# A nanobody on the surface of a helix-turn-helix protein

The surface covered by this nanobody consisted of helices and adjoining loops of its target, a helix-turn-helix DNA binding domain protein. It mixed small hydrophobic side chains with aromatic and charged ones. Every structure and binding effect described here was predicted by computation rather than measured.

Target sequence: MAHPATDHLLSMFEYEHLPVDLAQVSQPFSALAHRLAVELGDGPELTVGLRKLLESKDAMVRHAVLSRSGKG

Starting nanobody sequence: QVQLVESGGGLVQAGGSLRLSCAASRYLSYVYSVAWFRRAPGKEREFVAAIRISGGSTYYADSVKGRFTISRDHAKNTVSLQMNSLRPEDTAVYYCAISFEALGPRDPEKYSYWGQGTRVTVSA

Residues are numbered sequentially along each chain, not by an antibody scheme. In the starting binder, Y30 of CDR1 lay among target residues A2, T6, L10, A37, V38 and D42, while R52 of CDR2 formed a salt bridge with target E16. In CDR3, F100 rested on target H34, R35 and V38, and Y113 hydrogen-bonded to target E39. All changes were made in the binder, and each mutant was compared with its parent, the best design up to that point.

## 1. S29K/Y30D/S54D/A102R

Against the parent, the S29K/Y30D/S54D/A102R mutant lost on predicted affinity and could not be placed reliably on the target. Besides packing broadly, binder Y30 had hydrogen-bonded to target H3, H34 and D42. Binder A102 had touched target Y15, while the two serines made little or no contact. A short, acidic replacement for the ring was plausibly unfavorable near target D42, though no change was isolated.

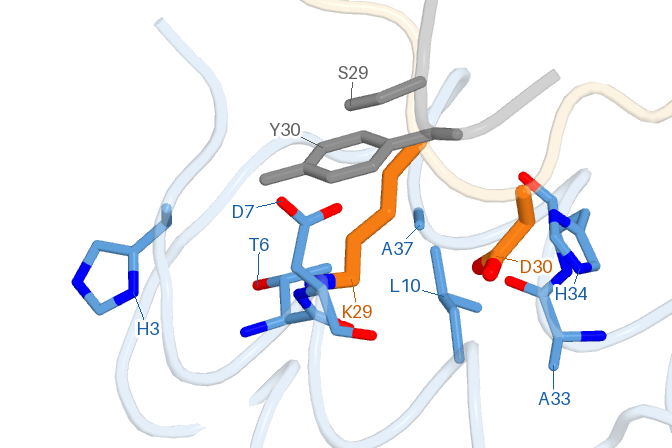
Y30D and S29K are overlaid on the parent's pose near target T6, D7, L10 and H34, with old side chains gray, new ones orange and target residues blue. Here and below, any dashes link polar atoms that lie close in one sampled model; only those that persist from model to model count as bonds in the text.

## 2. Y32Q/L103R

Should Y32Q/L103R be made, recognition of the target was expected to deteriorate. Y32 in CDR1 had lain against target H34, whereas L103 in CDR3 had no lasting contact. The mutant gave no dependable model of the complex, so the part played by each change remained unclear.

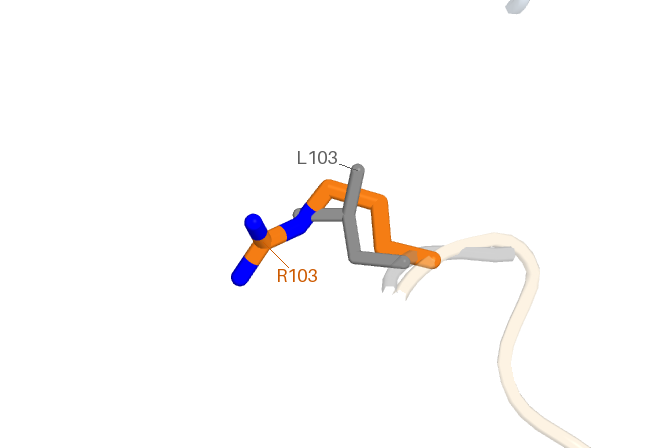
L103R is overlaid on the parent's pose, with no target residue close enough to draw.

## 3. S29G/E101D/L103R/P108E

For predicted binding, S29G/E101D/L103R/P108E was beneficial, and this mutant became the parent. In CDR3, E101 had only grazed target Q27 and A31, but the shorter D101 hydrogen-bonded to target Y15 and Q27. Binder R103 also met target Y15, a pairing that suits a cation and an aromatic ring.

Binder G29 and E108 made no consistent contact. Elsewhere, binder Y27 and Y32 gained hydrogen bonds, while two contacts with target V38 disappeared. The new CDR3 contacts offered a likely explanation, but the credit belonged to all four changes together.

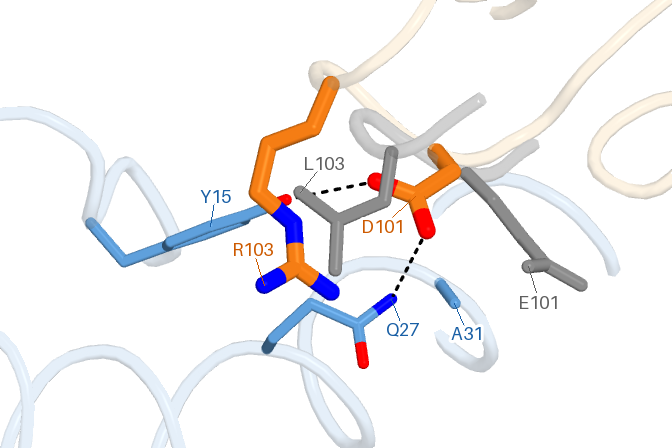
E101D and L103R are shown with target Y15, Q27 and A31.

## 4. Y32Q

Following Y32Q, computed binding was sharply reduced, and no trustworthy bound arrangement emerged. The binder's tyrosine had packed against target H34 and hydrogen-bonded to both that residue and target S30. Glutamine can also form hydrogen bonds, but in this parent the more flexible side chain apparently could not stand in for the ring.

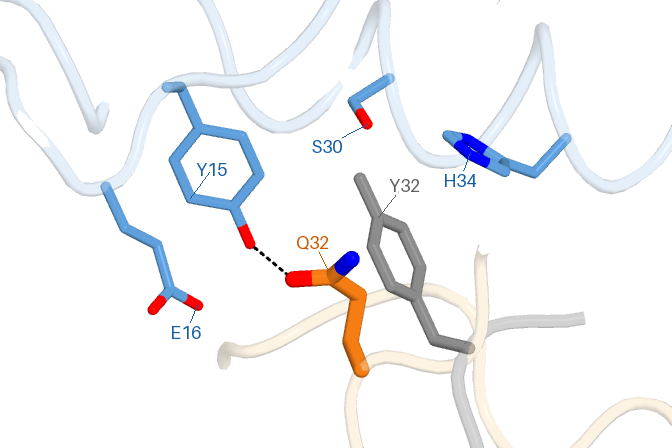
Y32Q is shown with target Y15, E16, S30 and H34.

## 5. S112A

Once S112A was introduced, the modelled interaction persisted at about the same strength, and the parent was kept. S112 in CDR3 had hydrogen-bonded to target R35, which alanine merely brushed. The hydroxyl seemed dispensable in this background.

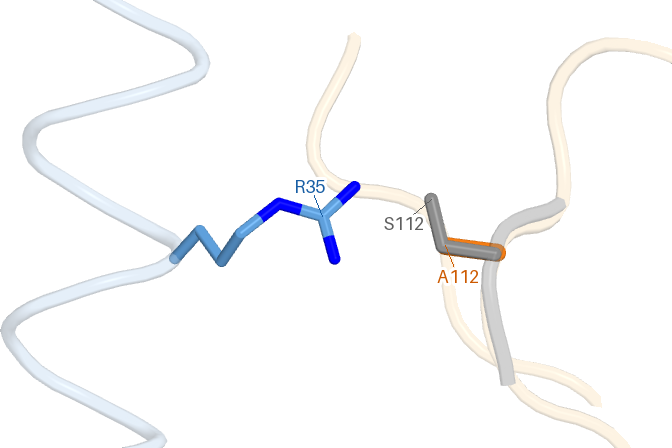
S112A is shown beside target R35.

## 6. Y30I/R52F/D101N/A102T

There was reason to expect that Y30I/R52F/D101N/A102T made binding much weaker. The changes removed the binder's Y30 ring and the charge paired with target E16, neutralized the aspartate bonded to target Y15 and Q27, and enlarged the alanine beside target Y15 and E16. With the mutant's position unresolved, the loss could not be apportioned.

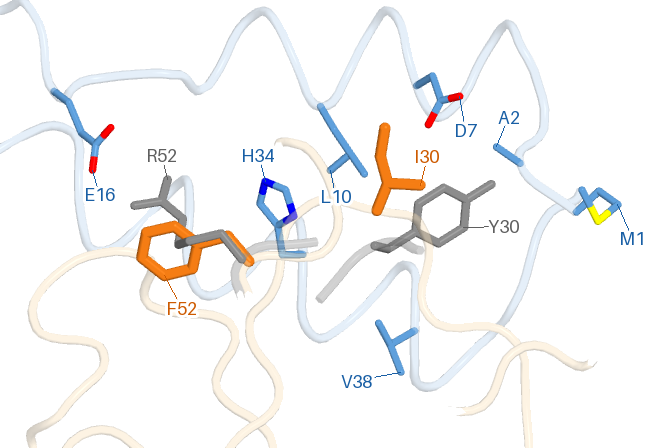
Y30I and R52F are overlaid on the parent's pose among target residues including L10, E16, H34 and V38.

## 7. G55S

The G55S mutant roughly tied with the parent on predicted affinity and was set aside. Neither glycine nor serine at this CDR2 position engaged the target steadily, which was consistent with the neutral result.

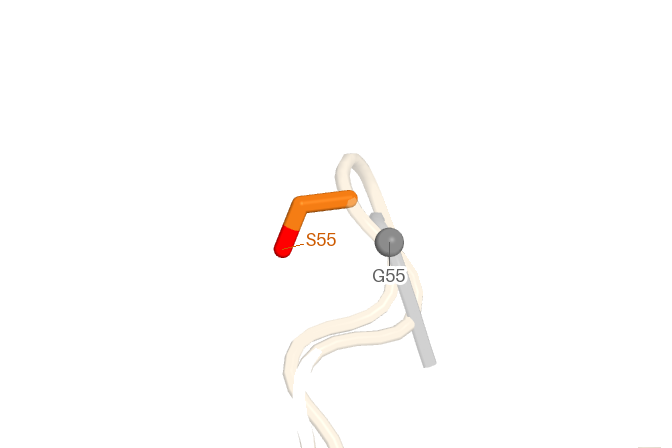
G55S is shown with no target residue in drawing range.

## 8. Y32Q/I53Q

With Y32Q/I53Q, recognition of the target was predicted to improve, and both changes were carried forward. Binder Q32 kept the hydrogen bond to target S30 and the packing against target H34, although the hydrogen bond to that histidine was lost. Position 53 in CDR2 had no regular contact before or after.

Since Y32Q alone had fared very poorly in the same parent, I53Q made the difference. The contacts did not reveal how, though an effect on loop shape was possible.

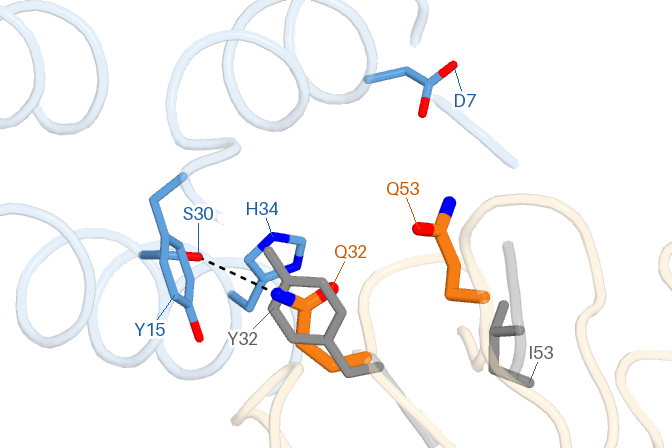
Y32Q and I53Q are shown with target D7, Y15, S30 and H34.

## 9. D101W/Y113H

For modelled binding, D101W/Y113H was strongly detrimental. Binder W101 lay against target Q27, P28 and A31 but lacked the aspartate's hydrogen bonds to target Y15 and Q27, and binder R103 lost touch with target Q27. Binder H113 preserved the bond to target E39. Suspicion therefore fell mainly on position 101, where bulk seemed a poor substitute for polar contacts.

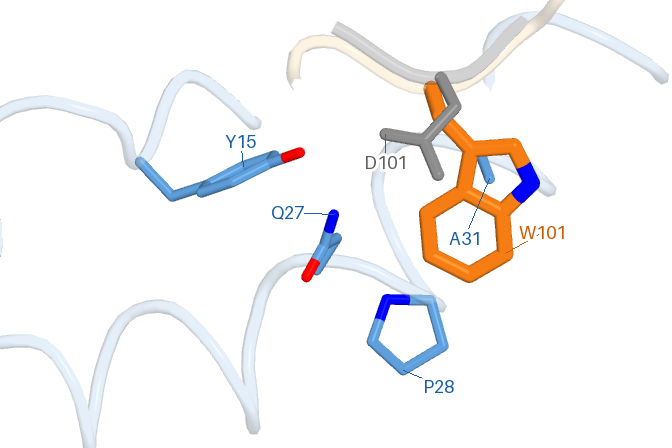
D101W is shown with target Y15, Q27, P28 and A31.

## 10. R52F/Y113L

Following R52F/Y113L, predicted binding fell steeply, and the complex was no longer well defined. Binder R52 had paired with target E16, and binder Y113 with target E39. Neither hydrophobic replacement could donate a side-chain hydrogen bond, so two target carboxylates presumably lost their partners at once.

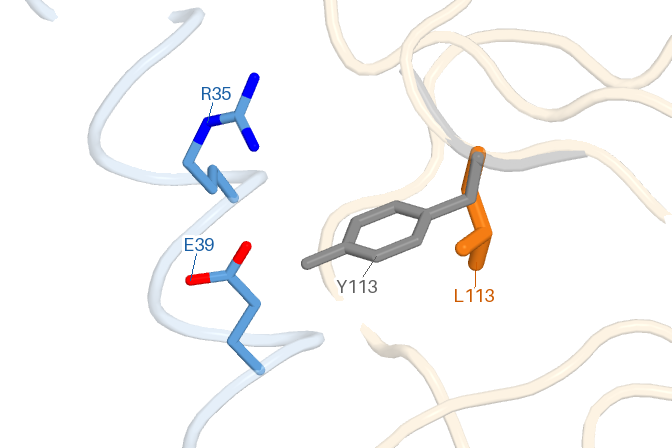
Y113L is overlaid on the parent's pose near target R35 and E39.

## 11. S33Y

Once S33Y was introduced, the computed interaction strengthened, and the mutant became the parent. Neither residue at this CDR1 position held a contact with the target. However, binder Q32 switched its hydrogen bond from target S30 to H34, and binder R103 left target Q27 and bonded to the backbone of target E16. The tyrosine probably acted indirectly, by adjusting how the loops sat.

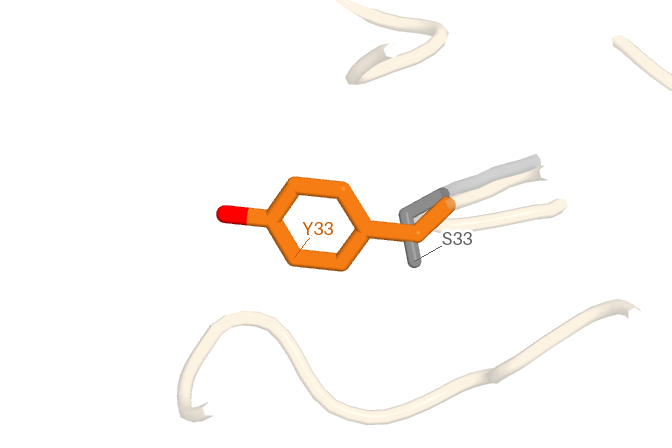
S33Y is shown with no target residue near enough to include.

## 12. S112A

There was reason to expect that S112A made binding much weaker in this parent. The change again removed the hydroxyl that bonded to target R35, but now no reliable binding mode was found. The parent had acquired Y32Q, I53Q and S33Y since the neutral result of mutant 5, so tolerance appeared to depend on background, for reasons the contacts left open.

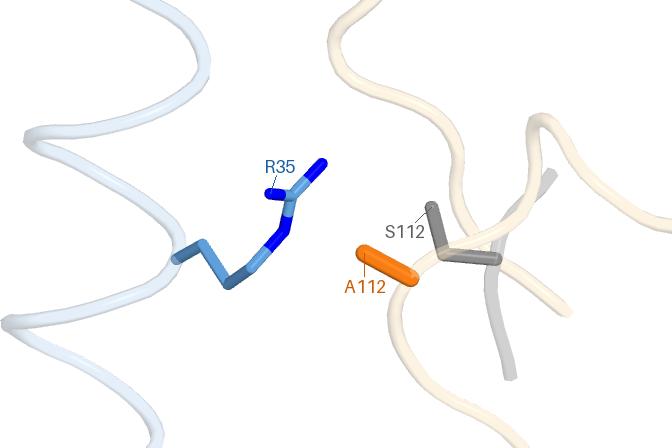
S112A is shown next to target R35.

## 13. R26Y/Y30T/S112G/Y113F

Against the parent, the R26Y/Y30T/S112G/Y113F mutant lost heavily on predicted affinity, and its orientation was uncertain. Binder R26 had leaned on target V38 and bonded to the backbone of target E39. The other changes removed the binder's Y30 ring and the hydroxyls serving target R35 and E39. Any of these losses could have contributed.

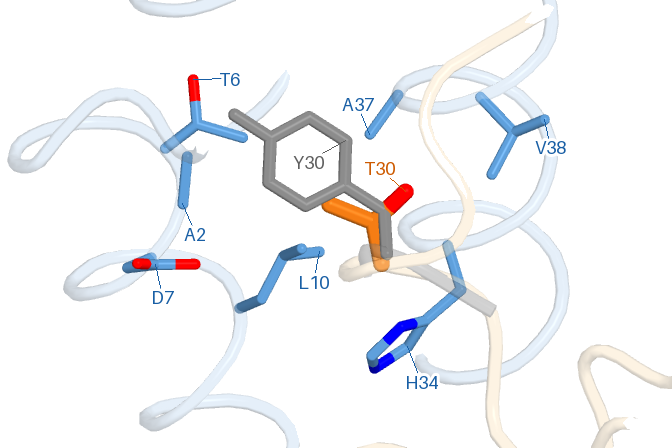
Y30T is overlaid on the parent's pose among target residues including T6, L10, H34 and A37.

## 14. V31L

Should V31L be made, recognition was expected to deteriorate. V31 in CDR1 had sat against target V38, whereas leucine, although larger, scarcely met it. Binder R103 also lost its bond to the backbone of target E16. The compact, branched shape of valine apparently fitted better.

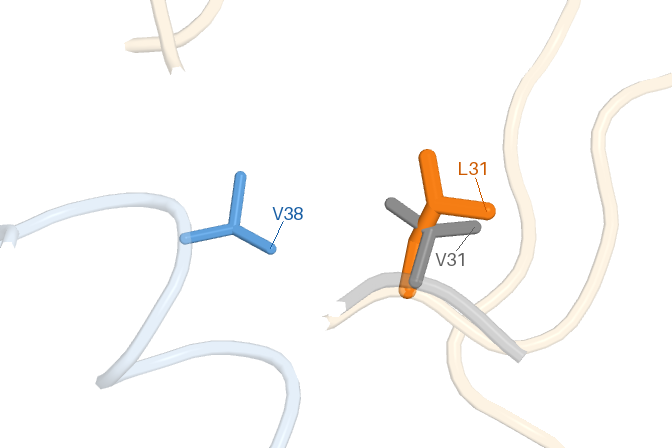
V31L is shown beside target V38.

## 15. Y30L/D101T/A102P/R103L

For predicted binding, Y30L/D101T/A102P/R103L was severely detrimental, leaving no convincing complex. Binder residues 101 to 103 had all contacted target Y15, with A102 doing so partly through a backbone hydrogen bond that proline might disturb. Leucine at binder position 30 also lacked the tyrosine's ring and hydroxyl. Two contact patches were thus altered together, and their effects could not be separated.

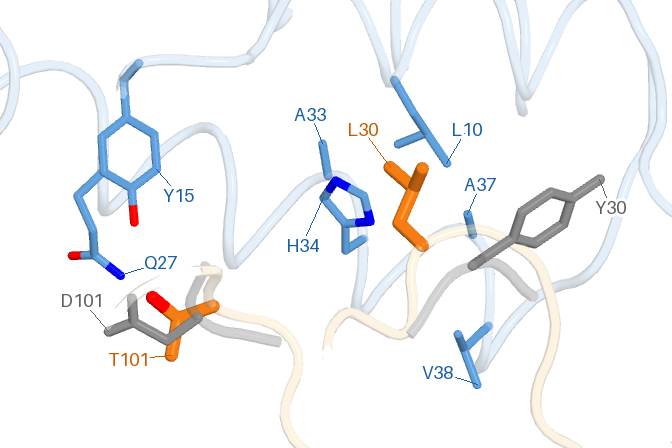
Y30L and D101T are overlaid on the parent's pose among target residues including L10, Y15, Q27 and H34.

## 16. F100T

Following F100T, modelled binding was greatly reduced, and the binder could not be positioned with confidence. Its phenylalanine had spanned target A31, H34, R35 and V38, about two turns of helix. Threonine was probably too small and polar to cover that surface.

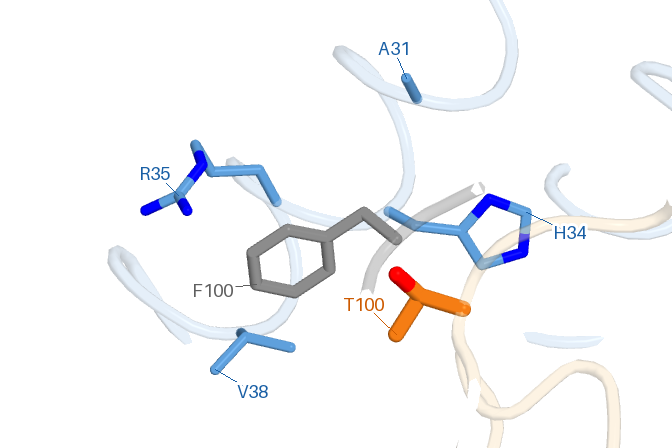
F100T is shown with target A31, H34, R35 and V38.

## 17. G55S/S112E

Once G55S/S112E was introduced, the predicted interaction strengthened, and both changes were kept. Binder E112 formed a salt bridge with target R35 in place of the serine's hydrogen bond, while binder S55 remained without a stable contact. G55S alone had been neutral in an earlier parent, making the new charge pair the likelier source of the gain.

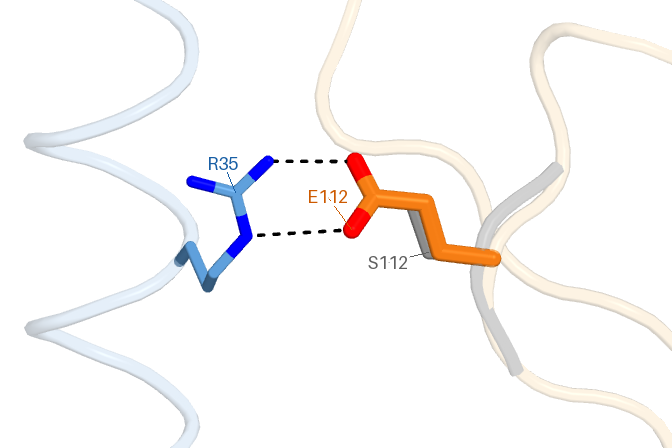
S112E is shown beside target R35.

## 18. F100L/R103T

There was reason to expect that F100L/R103T made binding far weaker. Binder L100 still met target H34 and R35 but no longer covered A31 or V38. Binder T103 only skimmed target Y15, where arginine had packed, and binder D101 lost its hold on target Q27. New contacts from binder V2, Y30 and Y113 evidently did not compensate for the two smaller side chains.

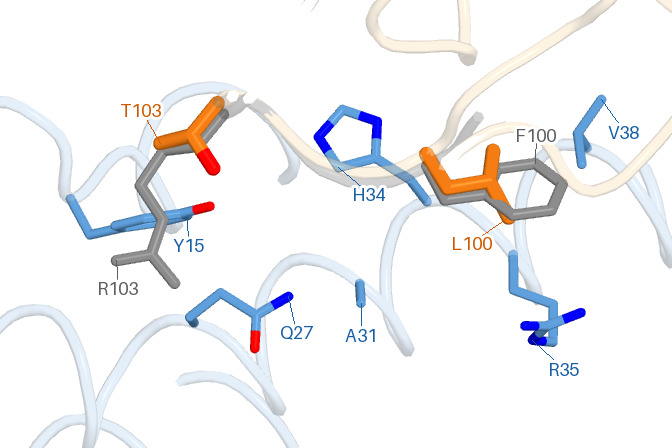
F100L and R103T are shown with target Y15, Q27, A31, H34, R35 and V38.

## 19. Y30N

Against the parent, the Y30N mutant lost by a wide margin on computed affinity and had no well-supported bound position. This mutant isolated binder position 30, previously altered only in combinations. Asparagine was probably too short to reproduce the tyrosine's packing on target A2, T6, L10 and A37 or its hydrogen bonds to target D42 and the H3 backbone.

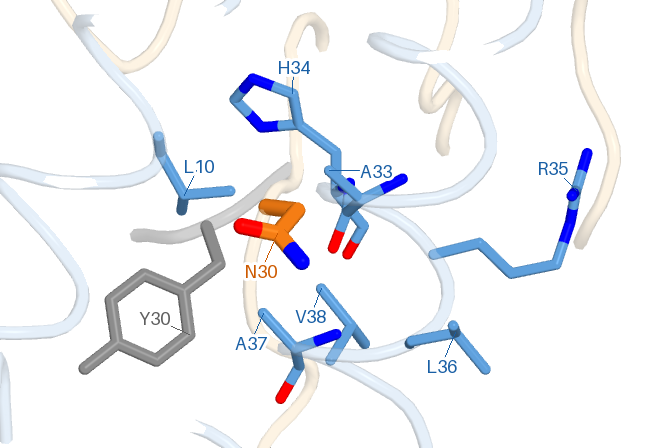
Y30N is overlaid on the parent's pose among target residues including L10, H34, A37 and V38.

## The resulting design and the target's preferences

The best design was mutant 17, which carried S29G/Y32Q/S33Y/I53Q/G55S/E101D/L103R/P108E/S112E. Its predicted binding was far better than that of the starting nanobody, although confidence in the modelled interface was moderate.

Final nanobody sequence: QVQLVESGGGLVQAGGSLRLSCAASRYLGYVQYVAWFRRAPGKEREFVAAIRQSSGSTYYADSVKGRFTISRDHAKNTVSLQMNSLRPEDTAVYYCAISFDARGPRDEEKYEYWGQGTRVTVSA

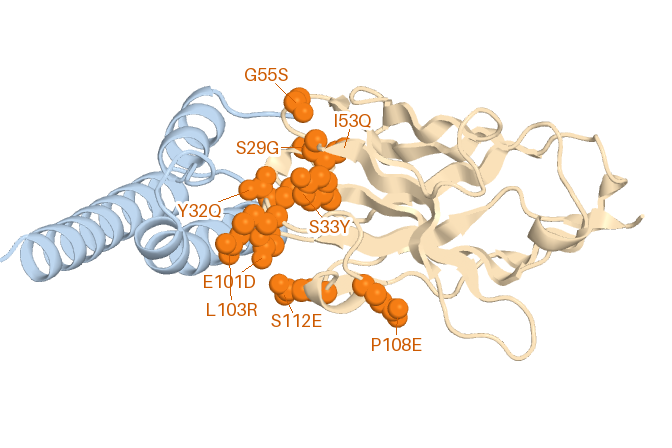
The whole final complex is shown with the target pale blue, the binder pale orange and the side chains that differ from the start as orange spheres.

The predictions favored two aromatic anchors in the binder: tyrosine at 30, between the target's N-terminal region and the helix bearing H34, and phenylalanine at 100, across that helix. Beside them, valine at binder position 31 suited target V38. Aspartate, alanine and arginine at binder positions 101 to 103 formed the preferred set around target Y15, although none was tested alone.

Around these anchors, the predictions favored complementary partners for the target's charges: binder R52 for E16, binder E112 for R35, and a hydrogen-bond donor such as binder Y113 for E39. Binder residues without direct contacts also mattered, since Y33 helped and Q32 was favored only together with Q53.

The changes to avoid, on these predictions, were shrinking either aromatic anchor, lengthening V31 to leucine, and combinations that traded polar partners for hydrophobic side chains. A change tolerated in one parent, as S112A was, could not be assumed safe in another.